# Swapping side chains on a nanobody against a DUF4160 protein

A phenylalanine in a loop is the most distinctive residue of this site on the target, a DUF4160 domain-containing protein from Dyadobacter. A neighbouring strand and helices supply most of the remaining surface. The binder is a 121-residue nanobody (VHH). All structures and effects on binding here are computed estimates, untested by experiment.

Target sequence: MPELLRLFGLRFFFYSNDHRPPHVHVRSNDGEARFSINPVNCLENNGLKKQDLYLAEAIVETNKDEFLRKWSEFFKS

Starting binder: EVQLVESGGGLVQPGGSLRLSCAASGFTFRLYGIAWYRQAPGKGRELVAGIISSGIPRYADSVKGRFTISRDNAKNTLYLQMNSLRPEDTAVYYCAAEAVLPSVTEKREHWGQGTLVTVSS

Computed backbone of the complex, before any changes:
């Protein structure tokens, strides 16, 4: 399970058995959400608070090119 | 040389207020999320509040509504306004910088030395 980033208690990662299209998971002590990367949208929220969804969206937007690059590297074989 | 220097800690009565400051130098401030963490005696270090360059904050539930985090990117300074202080807020408060970009080749976390806040009746 590759971790992409940790910031302020939020963890951004891929699952090892994930599938297309590219997306990133965000986890906190409250739960987990899933975001598409291009475009950036919250696809599913299982317990993250509204402030954390807003913050996570901004972080995914800032890093979308890098997250897409890391997705391609991880799932290419 | 990276420096994070906290100030503004002290002794205050319950219900009182303090304003913490953190002066940062030696790194590109806008590329980091900046946060306050605290550590009470015998406990682990916990997030109090963090803020990214765009001004979006995150607060621990225990301080939401009482504490306000802010940053001044032009002055490389982070602030924490602490109101309605309680004895359980007693801790050493640390300023920390955490890289927002996963590709940063520098050290991803920088920490200050801490400032003591004591809330006692």
């Amino acid at each position: 399970m590759p971790e992409l980033l940790r910031l302020f208690g939020l963890r951004f990662f891929f699952y090892s058995n994930d599938h297309r299209p590219p997306h990133v998971h965000v986890r906190s002590n409250d739960g987990e959400a899933r975001f598409s990367i291009n475009p950036v949208n919250c696809l599913e929220n299982n317990g993250l608070k509204k402030q954390d969804l807003y913050l996570a969206e901004a972080i995914v937007e800032t890093n979308k090119d890098e997250f897409l690059r890391k997705w391609s590297e991880f799932f290419k074989s | 040389e990276v420096q994070l220097v906290e100030s503004g800690g002290g002794l205050v009565q319950p219900g009182g207020s303090l304003r913490l400051s953190c002066a940062a130098s030696g790194f590109t401030f806008r590329l980091y999320g900046i946060a306050w963490y605290r550590q009470a005696p015998g406990k682990g270090r916990e997030l109090v509040a963090g803020i990214i360059s765009s001004g979006i904050p995150r607060y621990a539930d225990s301080v939401k509504g009482r504490f306000t985090i802010s940053r001044d990117n032009a002055k490389n300074t982070l602030y924490l306004q602490m109101n309605s202080l309680r004895p359980e807020d007693t801790a050493v408060y640390y300023c920390a910088a955490e890289a927002v970009l996963p590709s940063v080749t520098e050290k991803r976390e920088h920490w200050g030395q801490g400032t003591l806040v004591t809330v006692s009746s």

Numbering is sequential along each chain, not by an antibody scheme. At the start, binder A35, L47 and E98 surround that phenylalanine, target F8. The binder's CDR2 loop lies against target Q51, D52, Y54 and L55, while its CDR3 loop reaches target L4, L7, N63, E66 and F67. Each variant is made from the template, the best design so far, and ranked against it. Swaps carry forward only when a variant becomes the template.

## G33->Y

Problem: With G33->Y, would the binder hold the target more firmly?

Solution: No, far less firmly, the prediction says. Binder G33 in CDR1 only grazes target L7 and F8, and with tyrosine no reliable complex emerges. Glycine has no side chain, so a ring may simply not fit in its place.

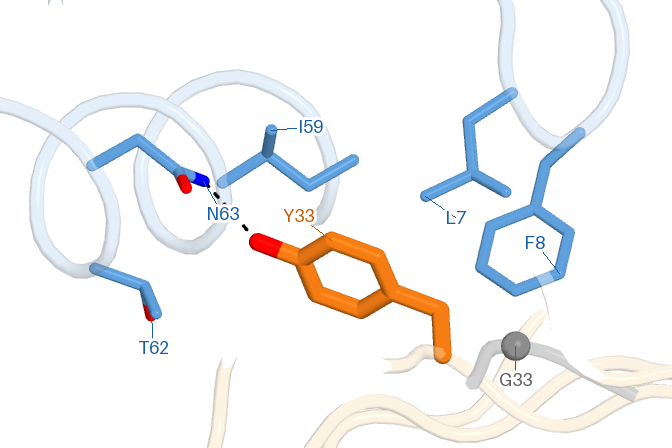
G33->Y near target L7, F8, I59, T62 and N63, with the old residue gray, the new one orange and the target's residues blue. These views use one predicted model apiece and draw its polar contacts as dashes; the text goes by what most predictions agree on, which may be fewer bonds.

## E98->Y

Problem: How would you describe the impact of E98->Y on binding?

Solution: Strongly negative, most likely. Binder E98 in CDR3 rests against target F8 and hydrogen-bonds to its backbone. The variant cannot be placed with confidence, perhaps because a bulky, rigid ring cannot reproduce that bond.

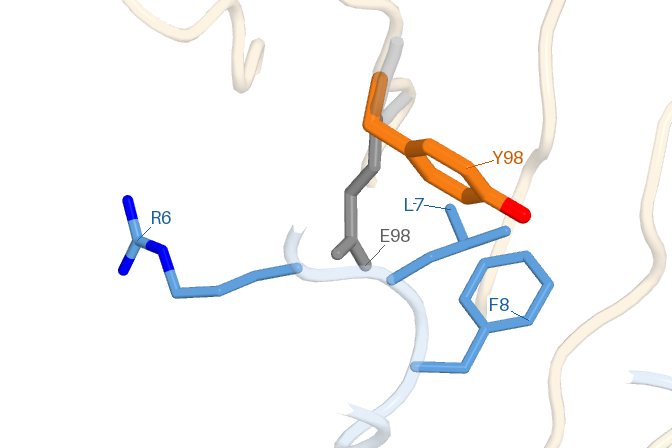
E98->Y laid onto the earlier design's pose, beside target R6, L7 and F8.

## P102->I

Problem: Predict the outcome of P102->I on complex formation.

Solution: Complex formation is predicted to be favoured. Binder P102 in CDR3 sits against target L4, E66 and F67. Isoleucine keeps these contacts, adds target L5, N63 and K70, and hydrogen-bonds through its backbone to N63. Its branched hydrocarbon and the backbone NH that proline lacks may both help. This variant becomes the template.

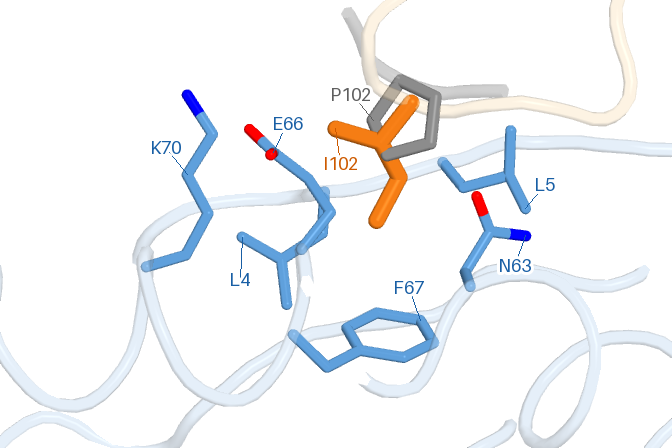
P102->I among target L4, L5, N63, E66, F67 and K70.

## A99->L

Problem: Does A99->L make this a better binder?

Solution: No, a much worse one is predicted. Binder A99 in CDR3 only brushes target L5, R6 and L7, and leucine leaves no dependable binding arrangement. Such light contacts do not explain the loss, though a larger side chain might distort the loop.

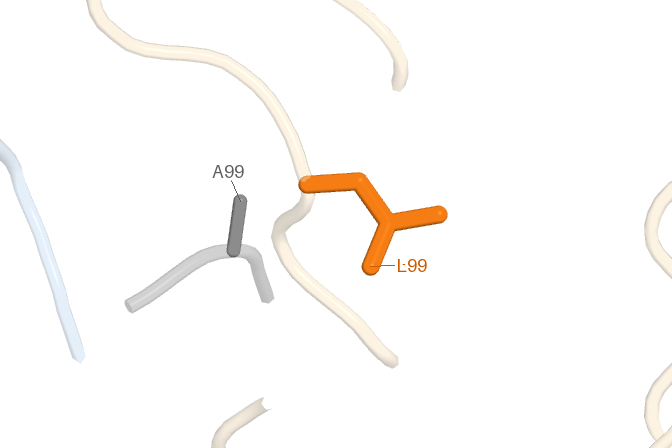
A99->L laid onto the earlier design's pose, with no target residue close enough to draw.

## G33->W

Problem: Would trading the template for the G33->W variant improve our hit?

Solution: No, a large setback is expected. Binder G33 makes only faint contact with target L7 and F8, and the tryptophan variant finds no convincing placement. As with tyrosine, crowding is a plausible cause.

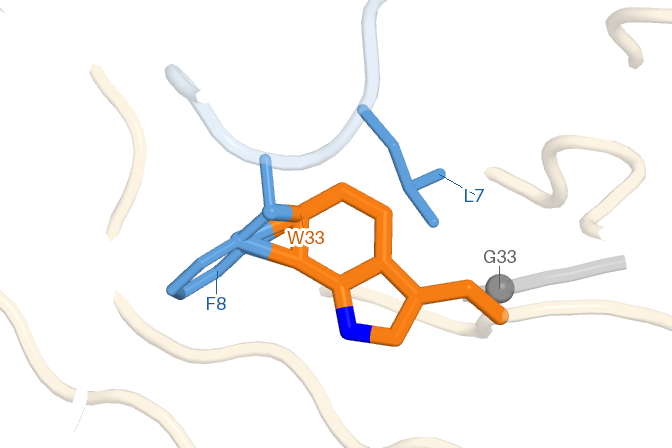
G33->W beside target L7 and F8.

## P57->T + R58->T

Problem: Is P57->T + R58->T likely to harm binding?

Solution: No, it is predicted to be beneficial. In CDR2, binder position 57 skims target Q51 before and after. Binder R58 forms a salt bridge with target D52, touches L55 and bonds to the F8 backbone. T58 instead nestles against target F8, Q51 and L55 and hydrogen-bonds to Q51 and D52. A compact polar side chain seems to suit this mixed surface, although neither swap is tested alone. Both enter the template.

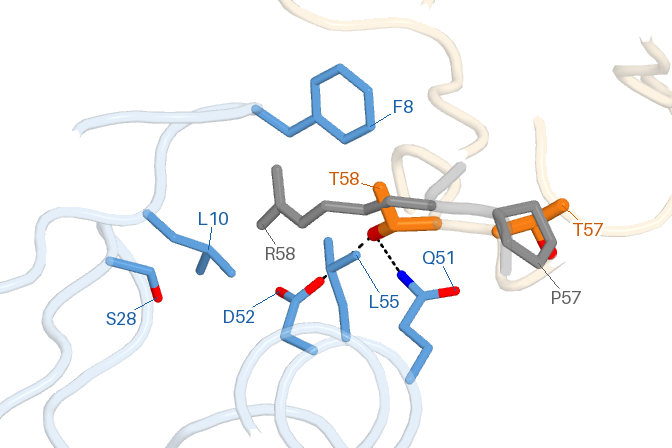
P57->T + R58->T near target F8, Q51, D52 and L55.

## E98->Y + R108->D

Problem: Given E98->Y + R108->D, would the binder grip the target more firmly?

Solution: No, its modelled grip is far weaker. Binder E98 contacts target L7 and F8 and bonds to the F8 backbone, while binder R108 in CDR3 scarcely meets target L5 and R6. No trustworthy complex results. E98->Y is damaging alone on an earlier template, so the charge reversal need not be responsible.

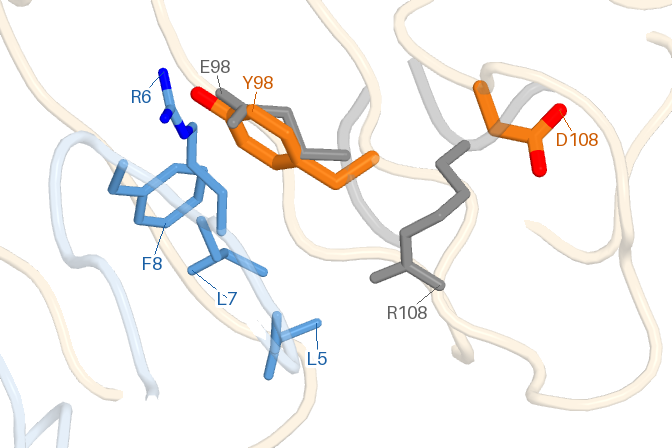
E98->Y + R108->D laid onto the earlier design's pose, beside target L5, R6, L7 and F8.

## L101->S

Problem: What impact does L101->S have on binding?

Solution: Negligible, by prediction. Binder L101 in CDR3 grazes target T62 and N63, and serine just as lightly meets L5 and N63. Binder V100 gains contact with target I59, while binder E98 and I102 lose packing against target L7 and N63, respectively. The leucine appears dispensable, but the template stays.

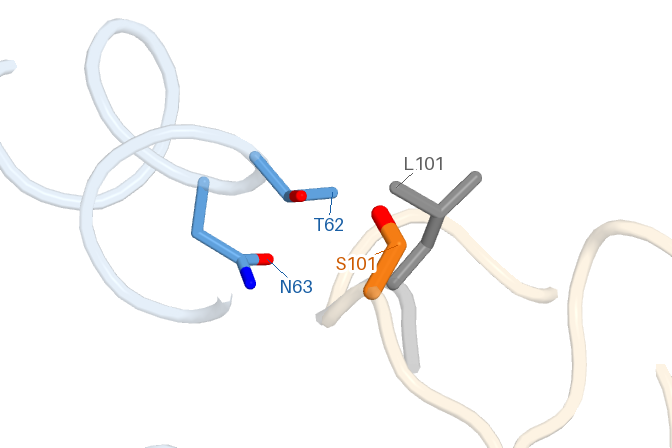
L101->S beside target T62 and N63.

## G33->S + T58->V

Problem: Predict how G33->S + T58->V affects complex formation.

Solution: It is predicted to be strongly disfavoured. Binder S33 now presses on target F8. Valine keeps threonine's packing but, lacking a hydroxyl, loses the hydrogen bonds to target Q51 and D52. Binder E98 also loses its bond to the F8 backbone, though binder I102 gains contact with target L4. Crowding and lost bonds could both contribute, and this variant cannot separate them.

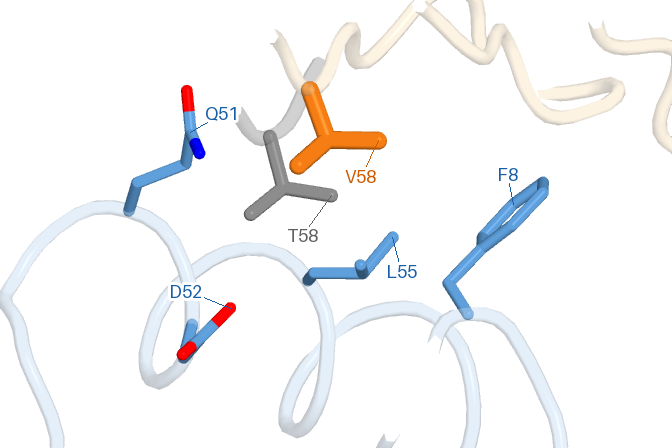
T58->V among target F8, Q51, D52 and L55.

## E98->T

Problem: Is the nanobody a better binder with E98->T?

Solution: No, it is expected to be worse. Threonine still touches target L7 but gives up both the packing against target F8 and the bond to its backbone. It is probably too short to reach as far as glutamate. Nearby, binder L101 gains contact with target T62, and binder V100 loses target L7.

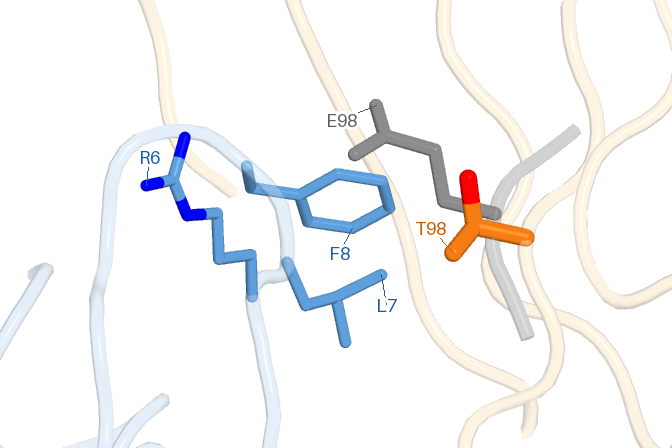
E98->T beside target R6, L7 and F8.

## G50->L + I52->M

Problem: Would adopting G50->L + I52->M improve our hit?

Solution: No, the prediction is a severe setback. In CDR2, binder G50 lies at the fringe of target F8, and binder I52 leans on target F8 and L55. The variant has no well-defined position on the target. Leucine may crowd the phenylalanine, but methionine's share is unknown.

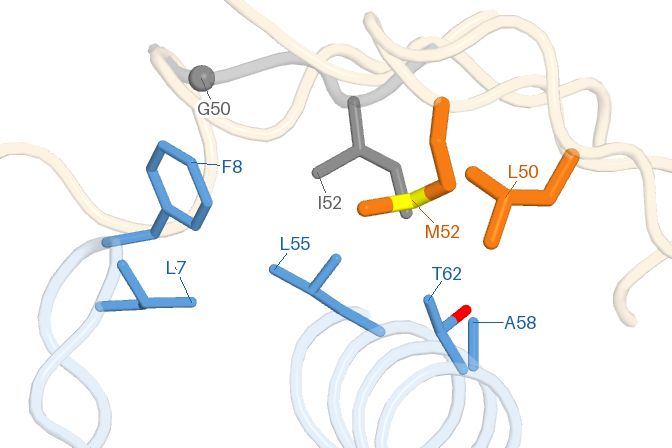
G50->L + I52->M near target L7, F8, L55, A58 and T62.

## A99->E

Problem: Is A99->E likely to be harmful to binding?

Solution: Yes, it is predicted to be very harmful. Binder A99 hardly reaches target L5 and L7, and glutamate yields no reliable complex. Since hydrophobic leucine and charged glutamate both fare badly, size may matter more than polarity here.

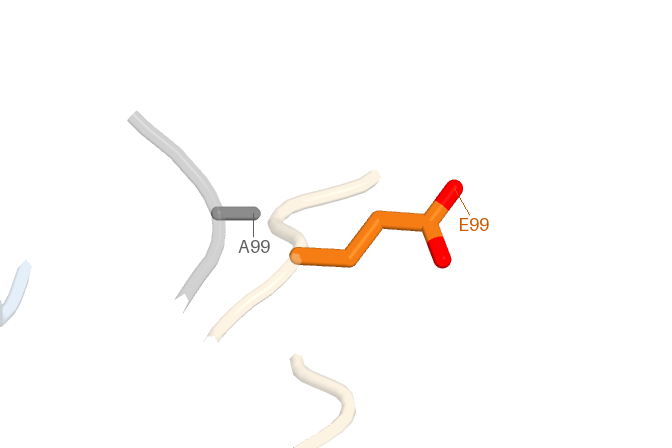
A99->E laid onto the earlier design's pose, with no target residue near enough to show.

## I102->P

Problem: With I102->P, would the binder hold on more firmly?

Solution: No, less firmly in the model. Restoring proline keeps contact with target E66 and F67 but forfeits L5, K70 and N63, including the backbone hydrogen bond. Binder E98 also loses target L7. The reversal supports the earlier preference for isoleucine.

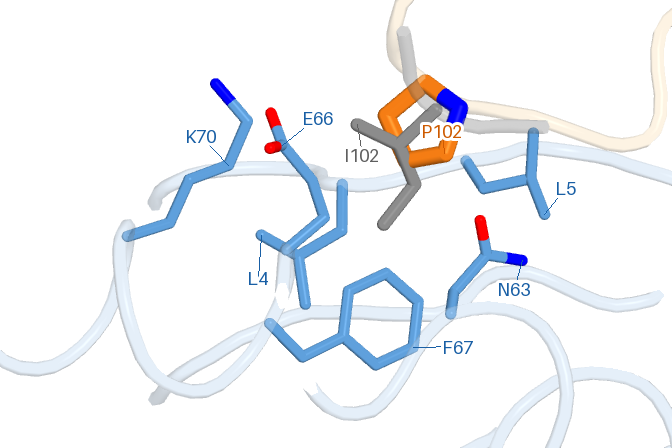
I102->P among target L4, L5, N63, E66, F67 and K70.

## G33->K + R108->Q

Problem: How would you describe the effect of G33->K + R108->Q on binding?

Solution: Strongly negative, according to the prediction. Binder G33 only brushes target F8, as binder R108 does target L5 and R6, yet the variant's placement is uncertain. Lack of room at position 33 would fit the earlier variants, though R108->Q may contribute.

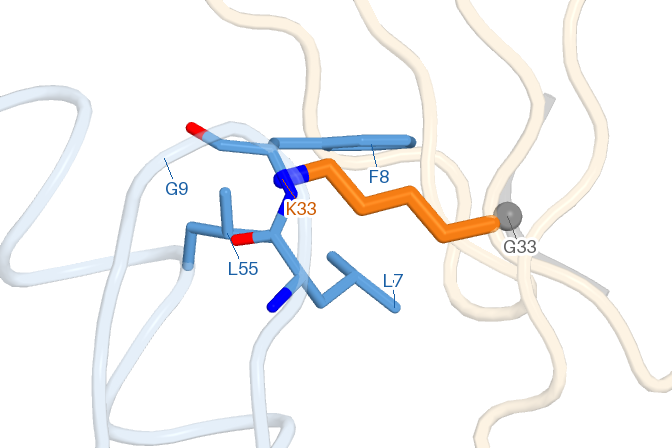
G33->K laid onto the earlier design's pose, near target L7, F8, G9 and L55.

## E98->R

Problem: Predict what E98->R does to complex formation.

Solution: Complex formation is predicted to be heavily disfavoured. Binder E98 touches target L7 and F8 and bonds to the F8 backbone, whereas arginine gives no credible arrangement. The swap replaces a negative hydrogen-bond acceptor with a longer, positive donor, probably a poor match for that backbone.

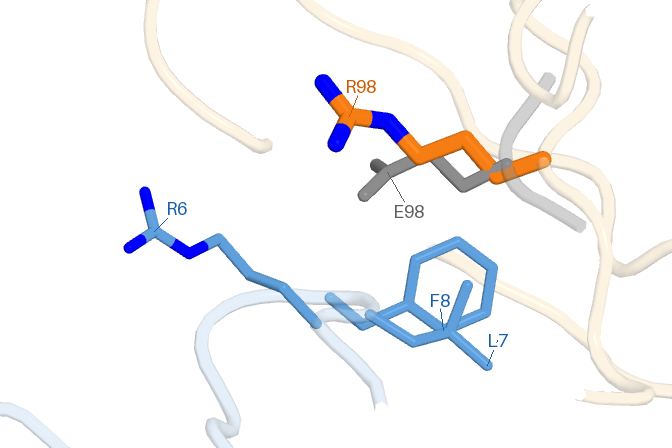
E98->R beside target R6, L7 and F8.

## A35->V + Y59->K

Problem: Does A35->V + Y59->K make a better binder?

Solution: No, a worse one, as computed. Binder position 35 in CDR1 still rests on target F8, and binder position 59 in CDR2 keeps its backbone hydrogen bond to target Q51. The unchanged contacts do not explain the decline, and neither swap can be singled out.

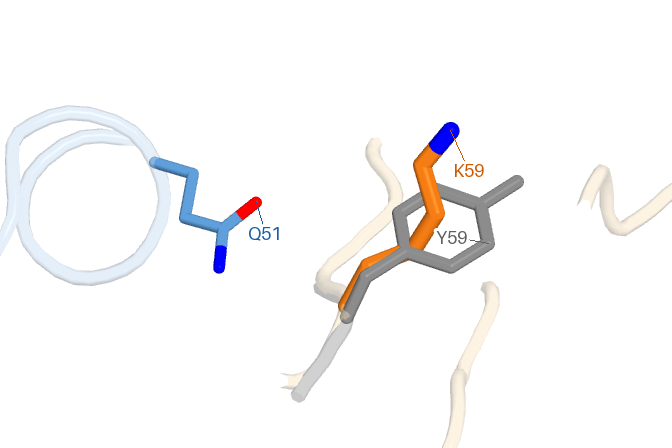
Y59->K beside target Q51.

## L101->Q

Problem: Would replacing the template with the L101->Q variant improve our hit?

Solution: No, a lateral change is predicted. Glutamine settles against target T62, which leucine only grazes, and binder I102 gains contact with target L4. Added contact brings no clear benefit at this apparently peripheral position, so the template stays.

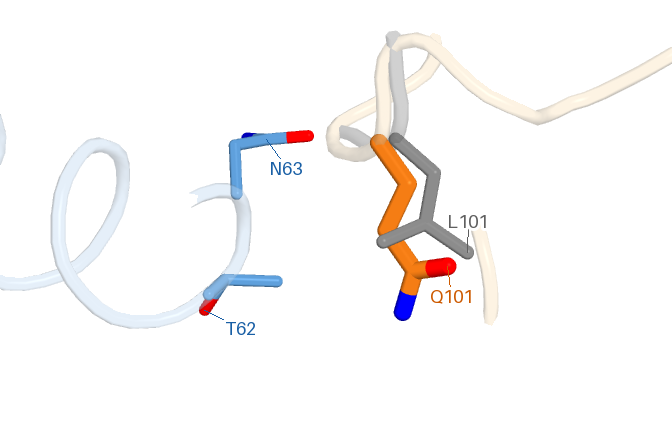
L101->Q beside target T62 and N63.

## L101->K + I102->P

Problem: Is L101->K + I102->P likely to hurt binding?

Solution: No, it is expected to be neutral. Proline again retains only target E66 and F67, and binder E98 loses target L7. However, binder K101 hydrogen-bonds to the backbone of target T62, and binder I52 and V100 gain contact with target I59. Because I102->P alone is worse on this template, lysine appears to compensate. Neither swap is kept.

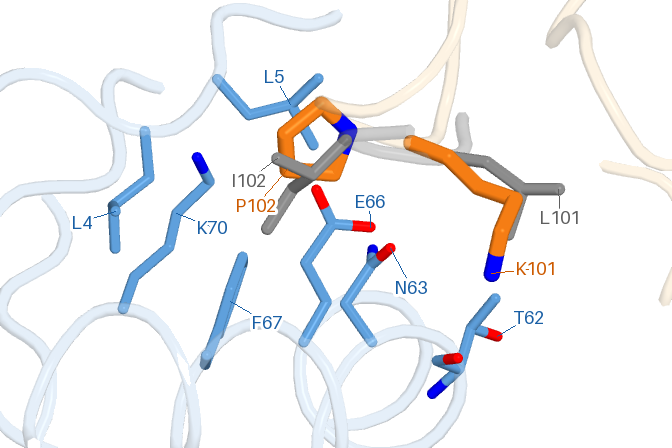
L101->K + I102->P near target L4, L5, T62, N63, E66, F67 and K70.

## I34->M

Problem: Carrying I34->M, would the binder hold the target more firmly?

Solution: Yes, more firmly, the prediction says. Binder position 34 in CDR1 makes only glancing contact with target F8 before and after, so the contacts do not explain the gain. Flexible methionine might adjust packing within the nanobody. This variant becomes the template.

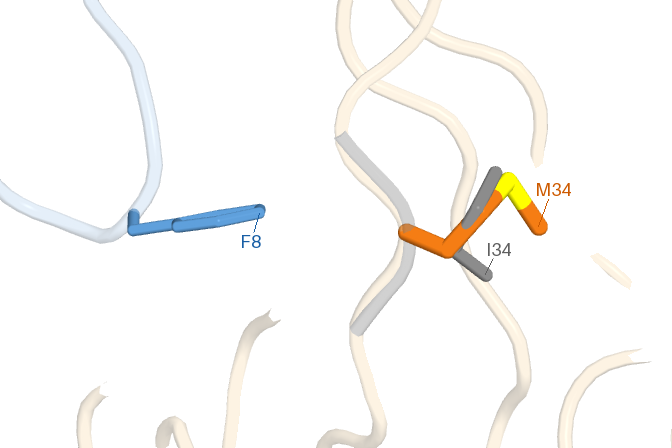
I34->M beside target F8.

## The resulting design

The best design carries I34->M + P57->T + R58->T + P102->I. It ranks far above the start in predicted binding, and its interface is modelled with confidence.

Final binder: EVQLVESGGGLVQPGGSLRLSCAASGFTFRLYGMAWYRQAPGKGRELVAGIISSGITTYADSVKGRFTISRDNAKNTLYLQMNSLRPEDTAVYYCAAEAVLISVTEKREHWGQGTLVTVSS

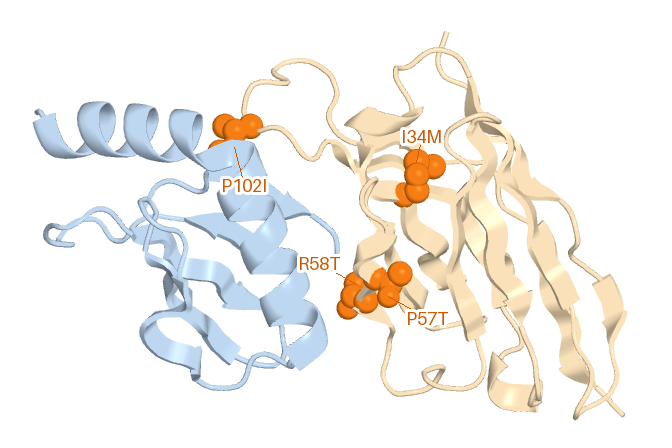
The whole final complex, with the target pale blue, the binder pale orange and side chains that differ from the start as orange spheres.

## What this target wants

The predictions favour a close fit around target F8, supplied by hydrophobic binder A35, L47 and I52 together with T58 and E98. Glutamate at 98, which bonds to the F8 backbone, outranks every replacement tried. Threonine at 58 offers both compact packing and a hydroxyl for target Q51 and D52.

In CDR3, they favour isoleucine at 102, bridging the target's strand and helical surface, while the backbones of binder V100 and I102 bond to target N63. Binder I56 against target Y54 and L55, the binder Y59 backbone bond to target Q51, and binder D61's salt bridge with target K49 complete the interface. Methionine is preferred at binder position 34 for unclear reasons, and position 101 tolerates polar side chains.

The predictions argue against enlarging binder G33 or A99, replacing E98, or restoring proline at 102 without compensation. On the weaker evidence of paired swaps, they also favour keeping binder G50, A35, Y59 and the hydroxyl of T58. On this target, a small binder residue with little contact may have no room to grow.